Tuning a nanobody against the DRBM domain of ribonuclease 3

The starting design is a 122-residue nanobody (VHH), and the model cannot settle on where it sits on its target, the double-stranded RNA-binding (DRBM) domain of ribonuclease 3 from Clostridium kluyveri. Every structure and effect on binding here comes from computation, not experiment.

Target sequence: DYKTNLQEIVQQDGDIHIEYMLIKYEGPPHRRKFYTKVCVANNVMGSGVGYTKKESEQNAAQDALKKLKS

Starting design: QVQLQESGGGLVQPGGSLRLSCAASGYTENVIGDNWVRQAPGEGREWVSGINAYGGSTYYADSVKGRFTIARDNVKNTLYLLMDSLKSDDTAVYYCARIVVDRVIIRVRAYWGQGTQVTVSS

A model of the two together, with the target as the first chain:
């Protein structure tokens, strides 16, 4: 689970905050795309798109993990 | 290890301008971003602005948008906050923070400066 992995990496040092921000959604109710960014200590670290809020957050976390590990 | 030192604060009239500097020394690799955060007397810390190491995108709190500009000079390893159209509500101690990742143990750390006082008063 990408969100859990990101939390483990980031939050071992106490006051570092992870926040998932829904930037927008679009499309009909049955096929709505969600665009999400994840911030680590108020810095945008990843973005993701999905057909649920959860999926978009997982993809944002995956993007952030890729950047942190590269 | 990262050391940060803010400067450039002072007393200014409403409508005035200031440029804050944050000189960084030590590790400059593995930075994920830099921030300015302020704390007014008797209040908690308020995030003001950030600049992302990945692509250099900038972000601002609504309270300062359009008036403040964050910039980073990678040659001088210095973060700036250009403050225009200052208001009494901007009075605070301003801190810079550098967020880094330790890639050996995969851990994120924040380093803070000691702050510089900005006072906006008529």
């Amino acid at each position: 689970d990408y969100k859990t992995n990101l939390q483990e990496i980031v939050q071992q040092d106490g006051d570092i905050h992870i926040e998932y921000m829904l930037i927008k959604y679009e499309g009909p109710p049955h096929r709505r795309k969600f665009y999400t960014k994840v911030c680590v200590a108020n810095n945008v670290m990843g973005s993701g798109v999905g057909y649920t809020k959860k999926e978009s957050e997982q993809n944002a976390a995956q993007d952030a993990l890729k950047k942190l590990k590269s | 290890q990262v050391q940060l030192q803010e400067s450039g604060g002072g007393l200014v009239q409403p409508g005035g301008s200031l440029r804050l500097s944050c000189a960084a020394s030590g590790y400059t690799e593995n930075v994920i971003g830099d921030n300015w955060v302020r704390q007014a007397p008797g209040e908690g810390r308020e995030w003001v602005s950030g600049i992302n190491a990945y692509g250099g995108s900038t972000y601002y709190a609504d309270s300062v948008k359009g008036r403040f500009t964050i910039a980073r000079d990678n040659v001088k390893n210095t973060l700036y906050l250009l403050m225009d159209s200052l208001k009494s509500d901007d009075t605070a101690v301003y801190y810079c923070a550098r967020i880094v990742v330790d890639r050996v143990i995969i851990r994120v750390r924040a380093y803070w400066g000691q702050g510089t006082q900005v006072t906006v008063s008529s």

Numbering runs sequentially along each chain, not by an antibody scheme. Each round changes the running best binder, initially the starting design. Residues belong to the binder unless marked as the target's.

Round 1. Provided D34T/I106Y is present, the predicted hold on the target stays about the same. T34 in CDR1 grazes target N43, and the Y106 ring in CDR3 rests against target K69. These contacts bring no clear advantage, so neither change is kept.

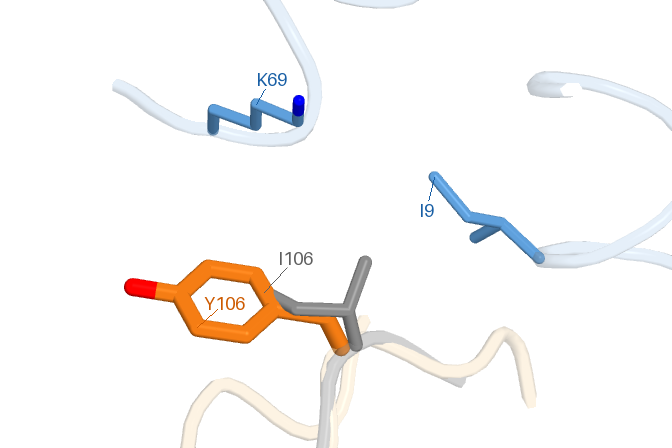
I106Y beside target I9 and K69, with the old side chain gray, the new one orange and target residues blue. Only one of the repeated predictions is pictured each time, with dashes for its possible hydrogen bonds; the discussion ignores those that don't recur across predictions.

Round 2. Given I99L/R103W, the model expects diminished binding. These CDR3 changes reshape one hydrophobic side chain and trade a positive charge for a bulky ring. With no reliable placement before or after, contacts cannot explain the decline.

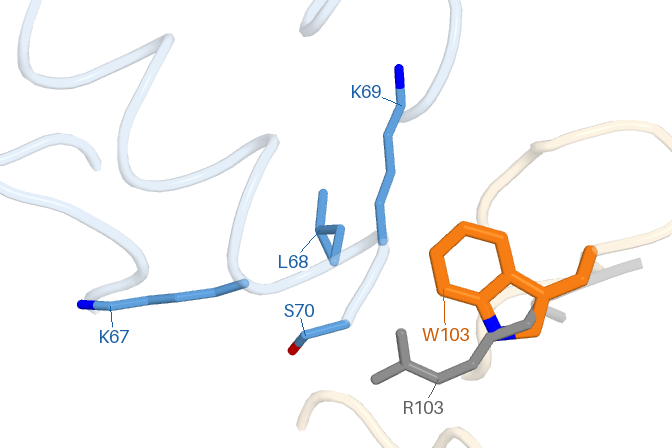
R103W with target K67, L68, K69 and S70.

Round 3 looks at I32F/S57T/R103G, and the predicted call is reduced binding. CDR1 gains an aromatic ring and CDR2 a methyl group, while CDR3 loses a long, charged side chain. The binder still finds no definite seat, leaving the cause open.

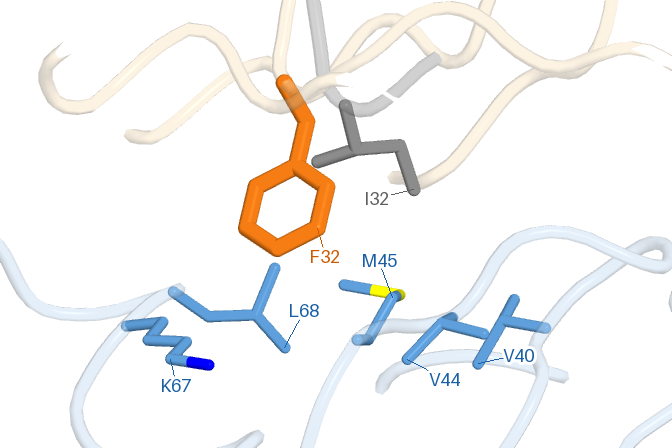
I32F among target V40, V44, M45, K67 and L68.

Round 4. With I32R/R109Y in place, the modelled grip loosens. An arginine arrives in CDR1 while another gives way to tyrosine in CDR3, but the placement is too uncertain to say what either touches.

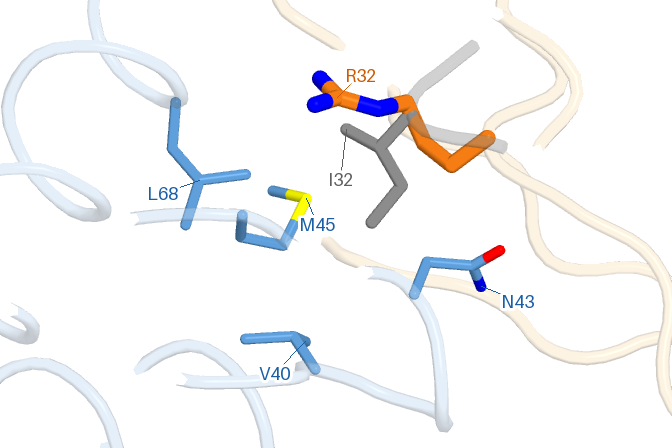
I32R near target V40, N43, M45 and L68.

Round 5. Given R107Y/V108N/R109V, binding is expected to weaken. This stretch of CDR3 loses its positive charges, and its hydrophobic middle turns polar. There are again no dependable contacts to interpret, and the starting design remains the running best.

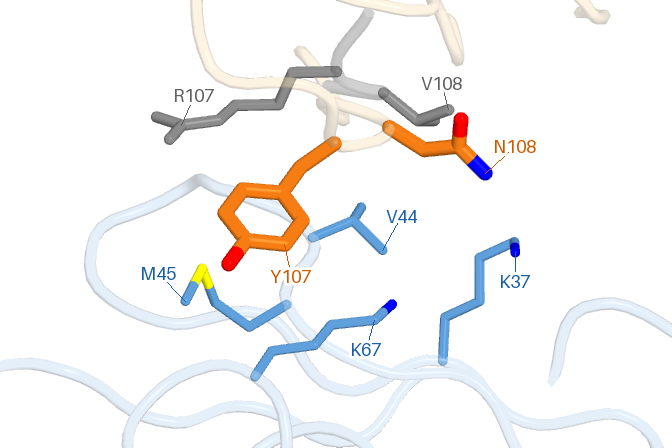
V108N and R107Y with target K37, V44, M45 and K67, the old binder laid onto the new pose.

Round 6 tries I99T/A110E, and the prediction is greatly enhanced binding. The binder now takes a definite position. In CDR3, T99 sits against target A41 and hydrogen-bonds to target N43, while E110 only brushes that same alanine. Threonine keeps isoleucine's branched shape but adds a hydroxyl, which plausibly suits a spot with a small hydrophobic residue beside an amide. The contacts point toward T99, though neither change is tested alone. Both carry forward.

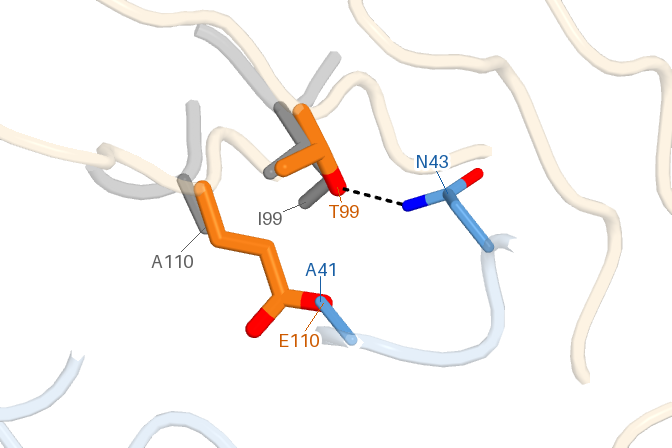
I99T and A110E beside target A41 and N43.

Round 7. Provided N35F/Y54F/Y59I is present, the predicted hold loosens sharply. In the running best, N35 in CDR1 hydrogen-bonds to target N43, while Y54 and Y59 in CDR2 lie against target M45 and V44, respectively. The variant has no reliable placement. Phenylalanine cannot replace the amide's hydrogen bond, which is one possible cause, but the CDR2 changes may also contribute.

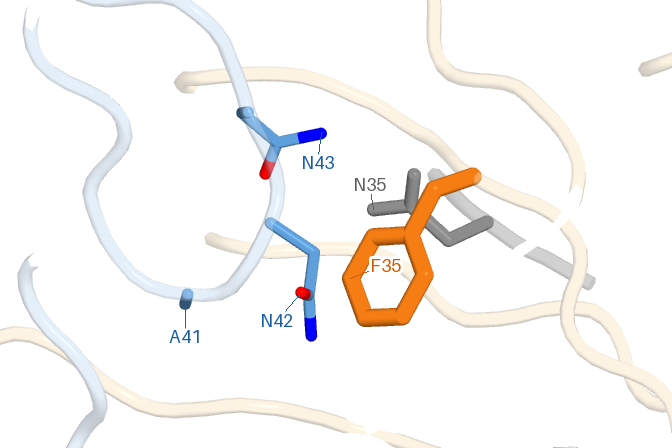
N35F with target A41, N42 and N43.

Round 8. Given N35D/Y59F/I106V, the model expects much weaker binding. It can no longer place the binder, where previously N35 bonded to target N43, Y59 met target V44, and I106 lay against target I9 and K69. Each change looks mild: an amide becomes an acid, a hydroxyl goes, and a side chain shortens. Together they are apparently more than this interface tolerates.

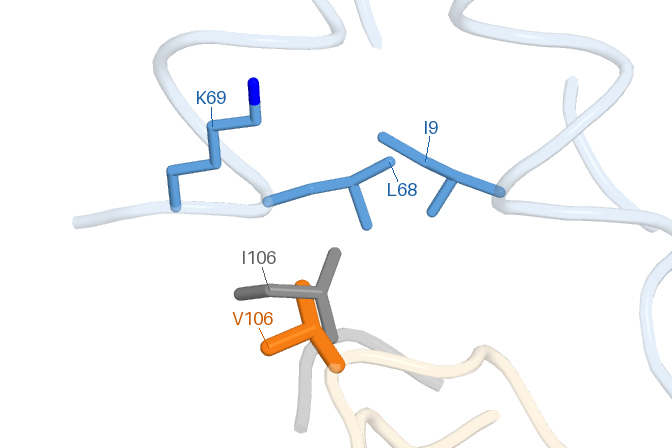
I106V near target I9, L68 and K69, the variant laid onto the earlier design's pose.

Round 9 looks at Y59V/T99S, and the predicted call is greatly reduced binding. The ring that covered target V44 is gone, and the placement becomes uncertain. Serine keeps a hydroxyl that could bond to target N43, but lacks the methyl group that may help T99 fit against target A41. Lost packing at either site could be responsible.

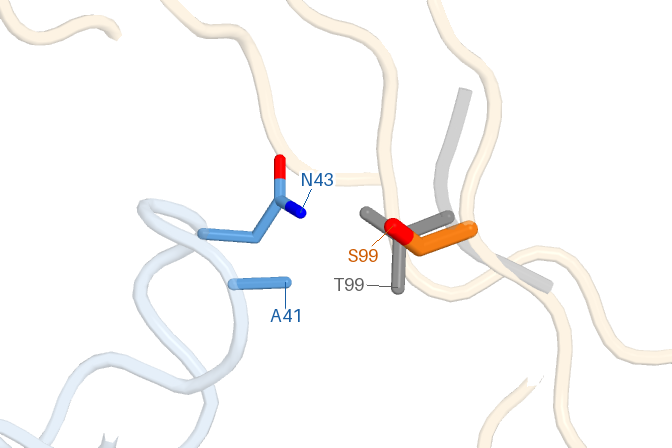
T99S beside target A41 and N43.

Round 10. With V100T/I106L in place, the modelled grip tightens. L106 keeps isoleucine's contacts with target I9 and K69 and adds a hydrogen bond from its own backbone to target Q12. R103 also gains a hydrogen bond to the backbone of target L68. Position 100 has no consistent target contact either way, so the gain may reflect CDR3 settling differently through either change. This becomes the running best.

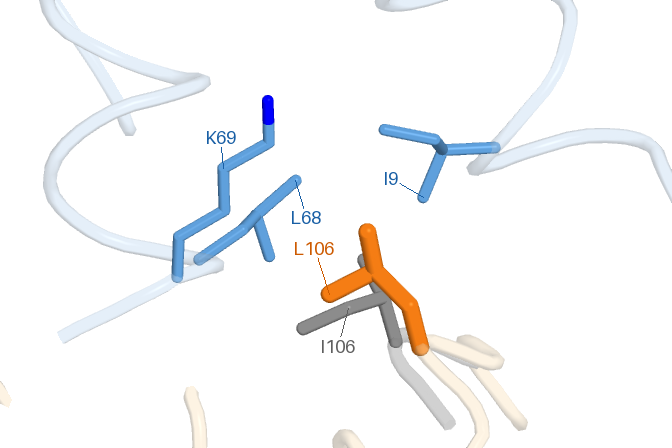
I106L among target I9, L68 and K69.

Round 11. Given I105L/L106V/R107S, the expected binding is diminished. R107 had a hydrogen bond to target Q12 and a salt bridge to target D13, and the short, neutral serine scarcely reaches either. That seems the likeliest cost, since position 105 stays peripheral and V106 keeps the backbone bond while trading target K69 for L68. Other contacts shift too: V108 picks up target V40, but Y54 stops packing against target M45 and K67, and R103 loses its bond to that lysine's backbone.

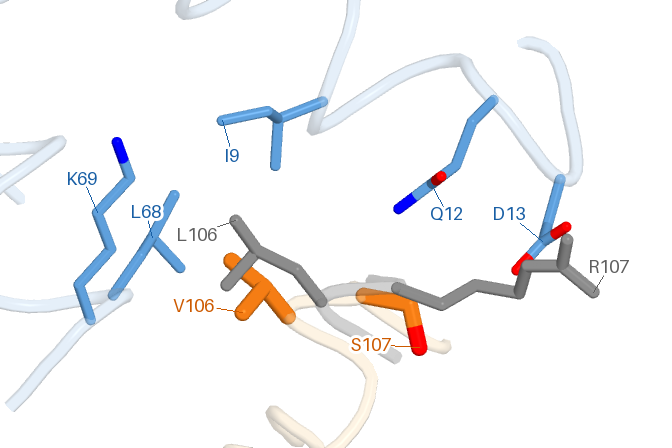
L106V and R107S with target I9, Q12, D13, L68 and K69.

Round 12 tries Y54D/V101I/R103M, and the prediction is far weaker binding. Beforehand, Y54 lies on target M45 and K67, V101 meets target L68, and R103 hydrogen-bonds to the target backbone at K67 and L68. Afterward, no clear arrangement emerges. Aspartate is a poor partner for a greasy methionine, and M103 cannot donate arginine's side-chain hydrogen bonds, so both are reasonable suspects.

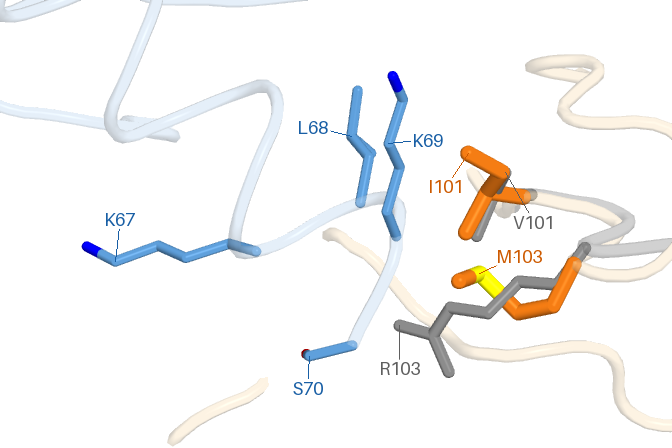
R103M and V101I near target K67, L68, K69 and S70.

Round 13. Provided G33H/E110I is present, the predicted hold is much looser. Where glycine only skimmed target N43, H33 presses against target A41 and N43 and bonds to the backbone of target V40. I110 settles against target I16. However, I32 loses target N43, and T99 loses both its packing and its hydrogen bond. The histidine probably makes its new contacts by displacing more useful ones.

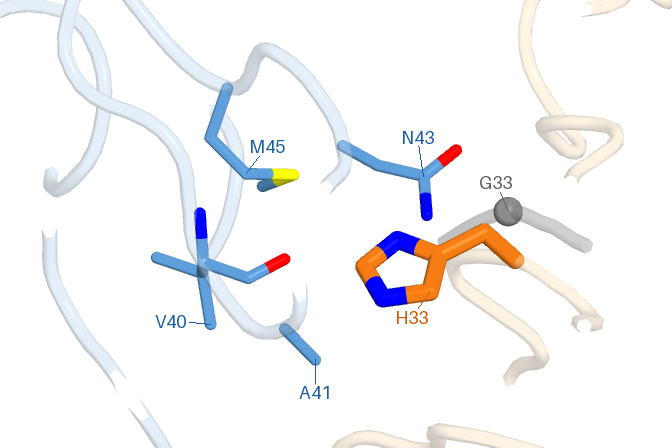
G33H among target V40, A41, N43 and M45.

Round 14. Given I32L/R103Y, the model expects a large drop in binding. L32 keeps target M45 but exchanges target N43 for L68, and Y54 slips off that methionine. Y103 rests on target L68 and S70 without arginine's hydrogen bonds to the target backbone. Ring packing may be a poor substitute for those bonds, although the shift around position 32 could matter as much.

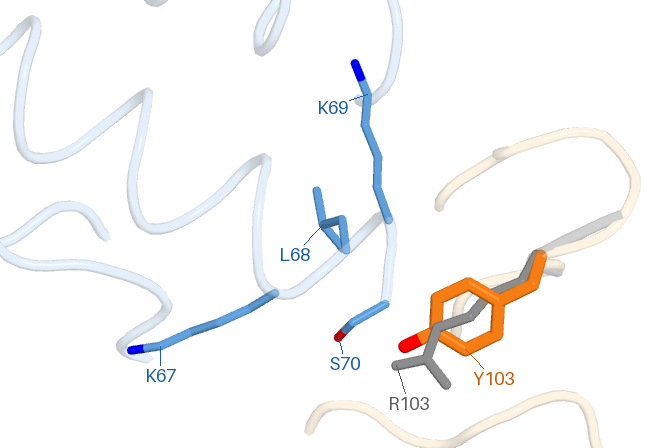
R103Y beside target K67, L68, K69 and S70.

Round 15 looks at I32L/N35S/R109Y, and the predicted call is sharply reduced binding. The binder no longer has a definite seat. R109 made only glancing contact with target I16, whereas I32 and N35 both engaged target N43. Disturbing the fit around that asparagine is a plausible explanation, particularly as serine has less reach than the amide it replaces.

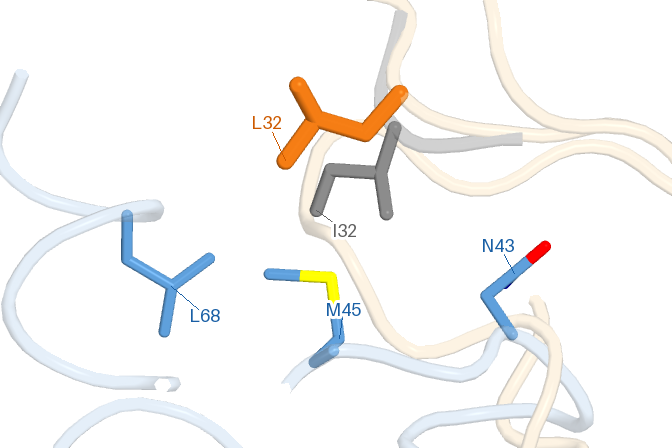
I32L with target N43, M45 and L68, the variant laid onto the earlier design's pose.

Round 16. With D34W/I105N/E110W in place, the modelled grip loosens greatly. The old contacts were all light: D34 with target N43, I105 with target Q12, and E110 with target I16 and A41. Tryptophans may be too large for these margins, but the variant cannot be placed well enough to tell.

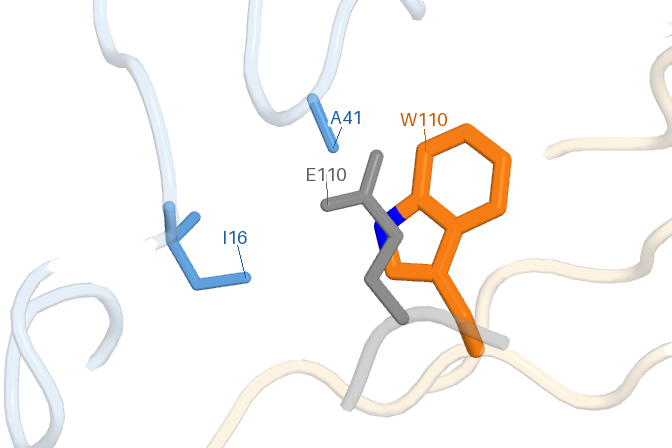
E110W near target I16 and A41.

Round 17. Given Y54F/G55D/D102N, the model expects improved binding. F54 stays on target M45 while giving up tyrosine's packing and hydrogen bond at target K67. Positions 55 and 102 make no lasting target contact before or after. The new contacts appear elsewhere, as R109 forms a salt bridge with target D13 and E110 closes onto target I16, suggesting a small reseating of the binder. The result also makes Y54F a less likely culprit in round 7. All three changes carry forward.

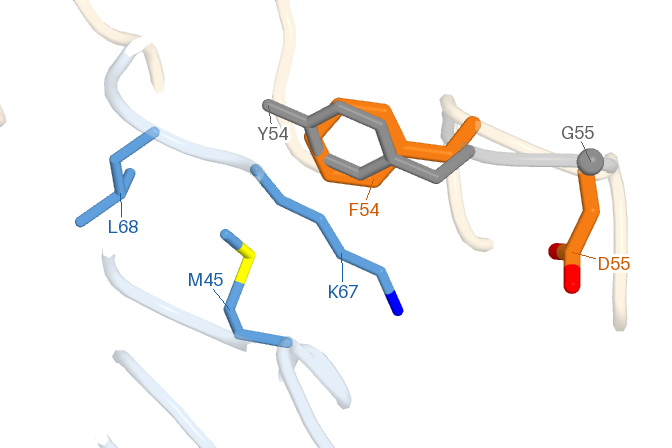
Y54F and G55D with target M45, K67 and L68.

Round 18 tries S57G/T100V/E110I, and the prediction is essentially unaltered binding. Positions 57 and 100 have no steady partner either way. I110 keeps target I16 and adds target A41, but V108 loses target L68 and R109 loses its salt bridge, so gains and losses may cancel. Tolerance of E110I here points toward G33H as the trouble in round 13, and tolerance of the return to V100 hints that I106L mattered more in round 10. The running best stays.

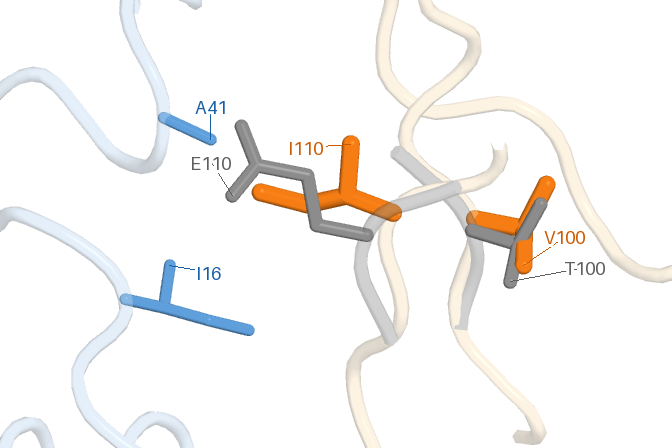
E110I and T100V with target I16 and A41.

The best design overall comes from round 17 and carries Y54F/G55D/I99T/V100T/D102N/I106L/A110E. It is predicted to bind far better than the start, with moderate confidence in the modelled interface.

Final design: QVQLQESGGGLVQPGGSLRLSCAASGYTENVIGDNWVRQAPGEGREWVSGINAFDGSTYYADSVKGRFTIARDNVKNTLYLLMDSLKSDDTAVYYCARTTVNRVILRVREYWGQGTQVTVSS

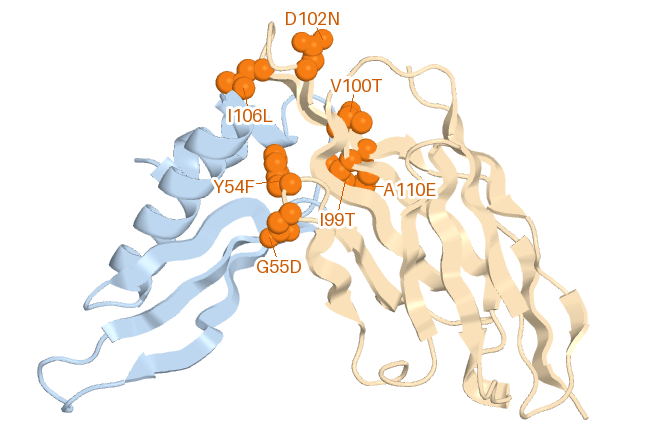
The whole final complex, target pale blue and binder pale orange, with side chains that differ from the start as orange spheres.

The predictions favor a close fit around the target stretch from A41 to M45. Target N43 takes hydrogen bonds from an amide at binder position 35 and a small, branched hydroxyl side chain at 99, with I32 packed alongside. Aromatic rings surround this polar center: framework W47 on target N42, Y59 on target V44 and F54 on target M45, the last needing no hydroxyl in this design. N52 adds a hydrogen bond to the backbone of target V44.

Along CDR3, the predictions favor medium-sized aliphatic side chains at 101, 106 and 108, which between them cover target I9, V10, I16, L68 and K69, with leucine faring best at 106. Arginines supply the polar reach, R103 to the target backbone at K67 and L68, and R107 to target Q12 and D13. The salt bridge from R109 seems more negotiable, and position 110 accepts glutamate or isoleucine against target I16.

Because the changes always come in groups, preferences at single positions remain inferences. With that caution, the predictions argue against adding bulk at 33 or 34, putting an acid in place of the ring at 54, shortening T99 or L106, and replacing I32, N35, Y59, R103 or R107. Above all, they favor keeping the contacts around target N43 intact while adding others.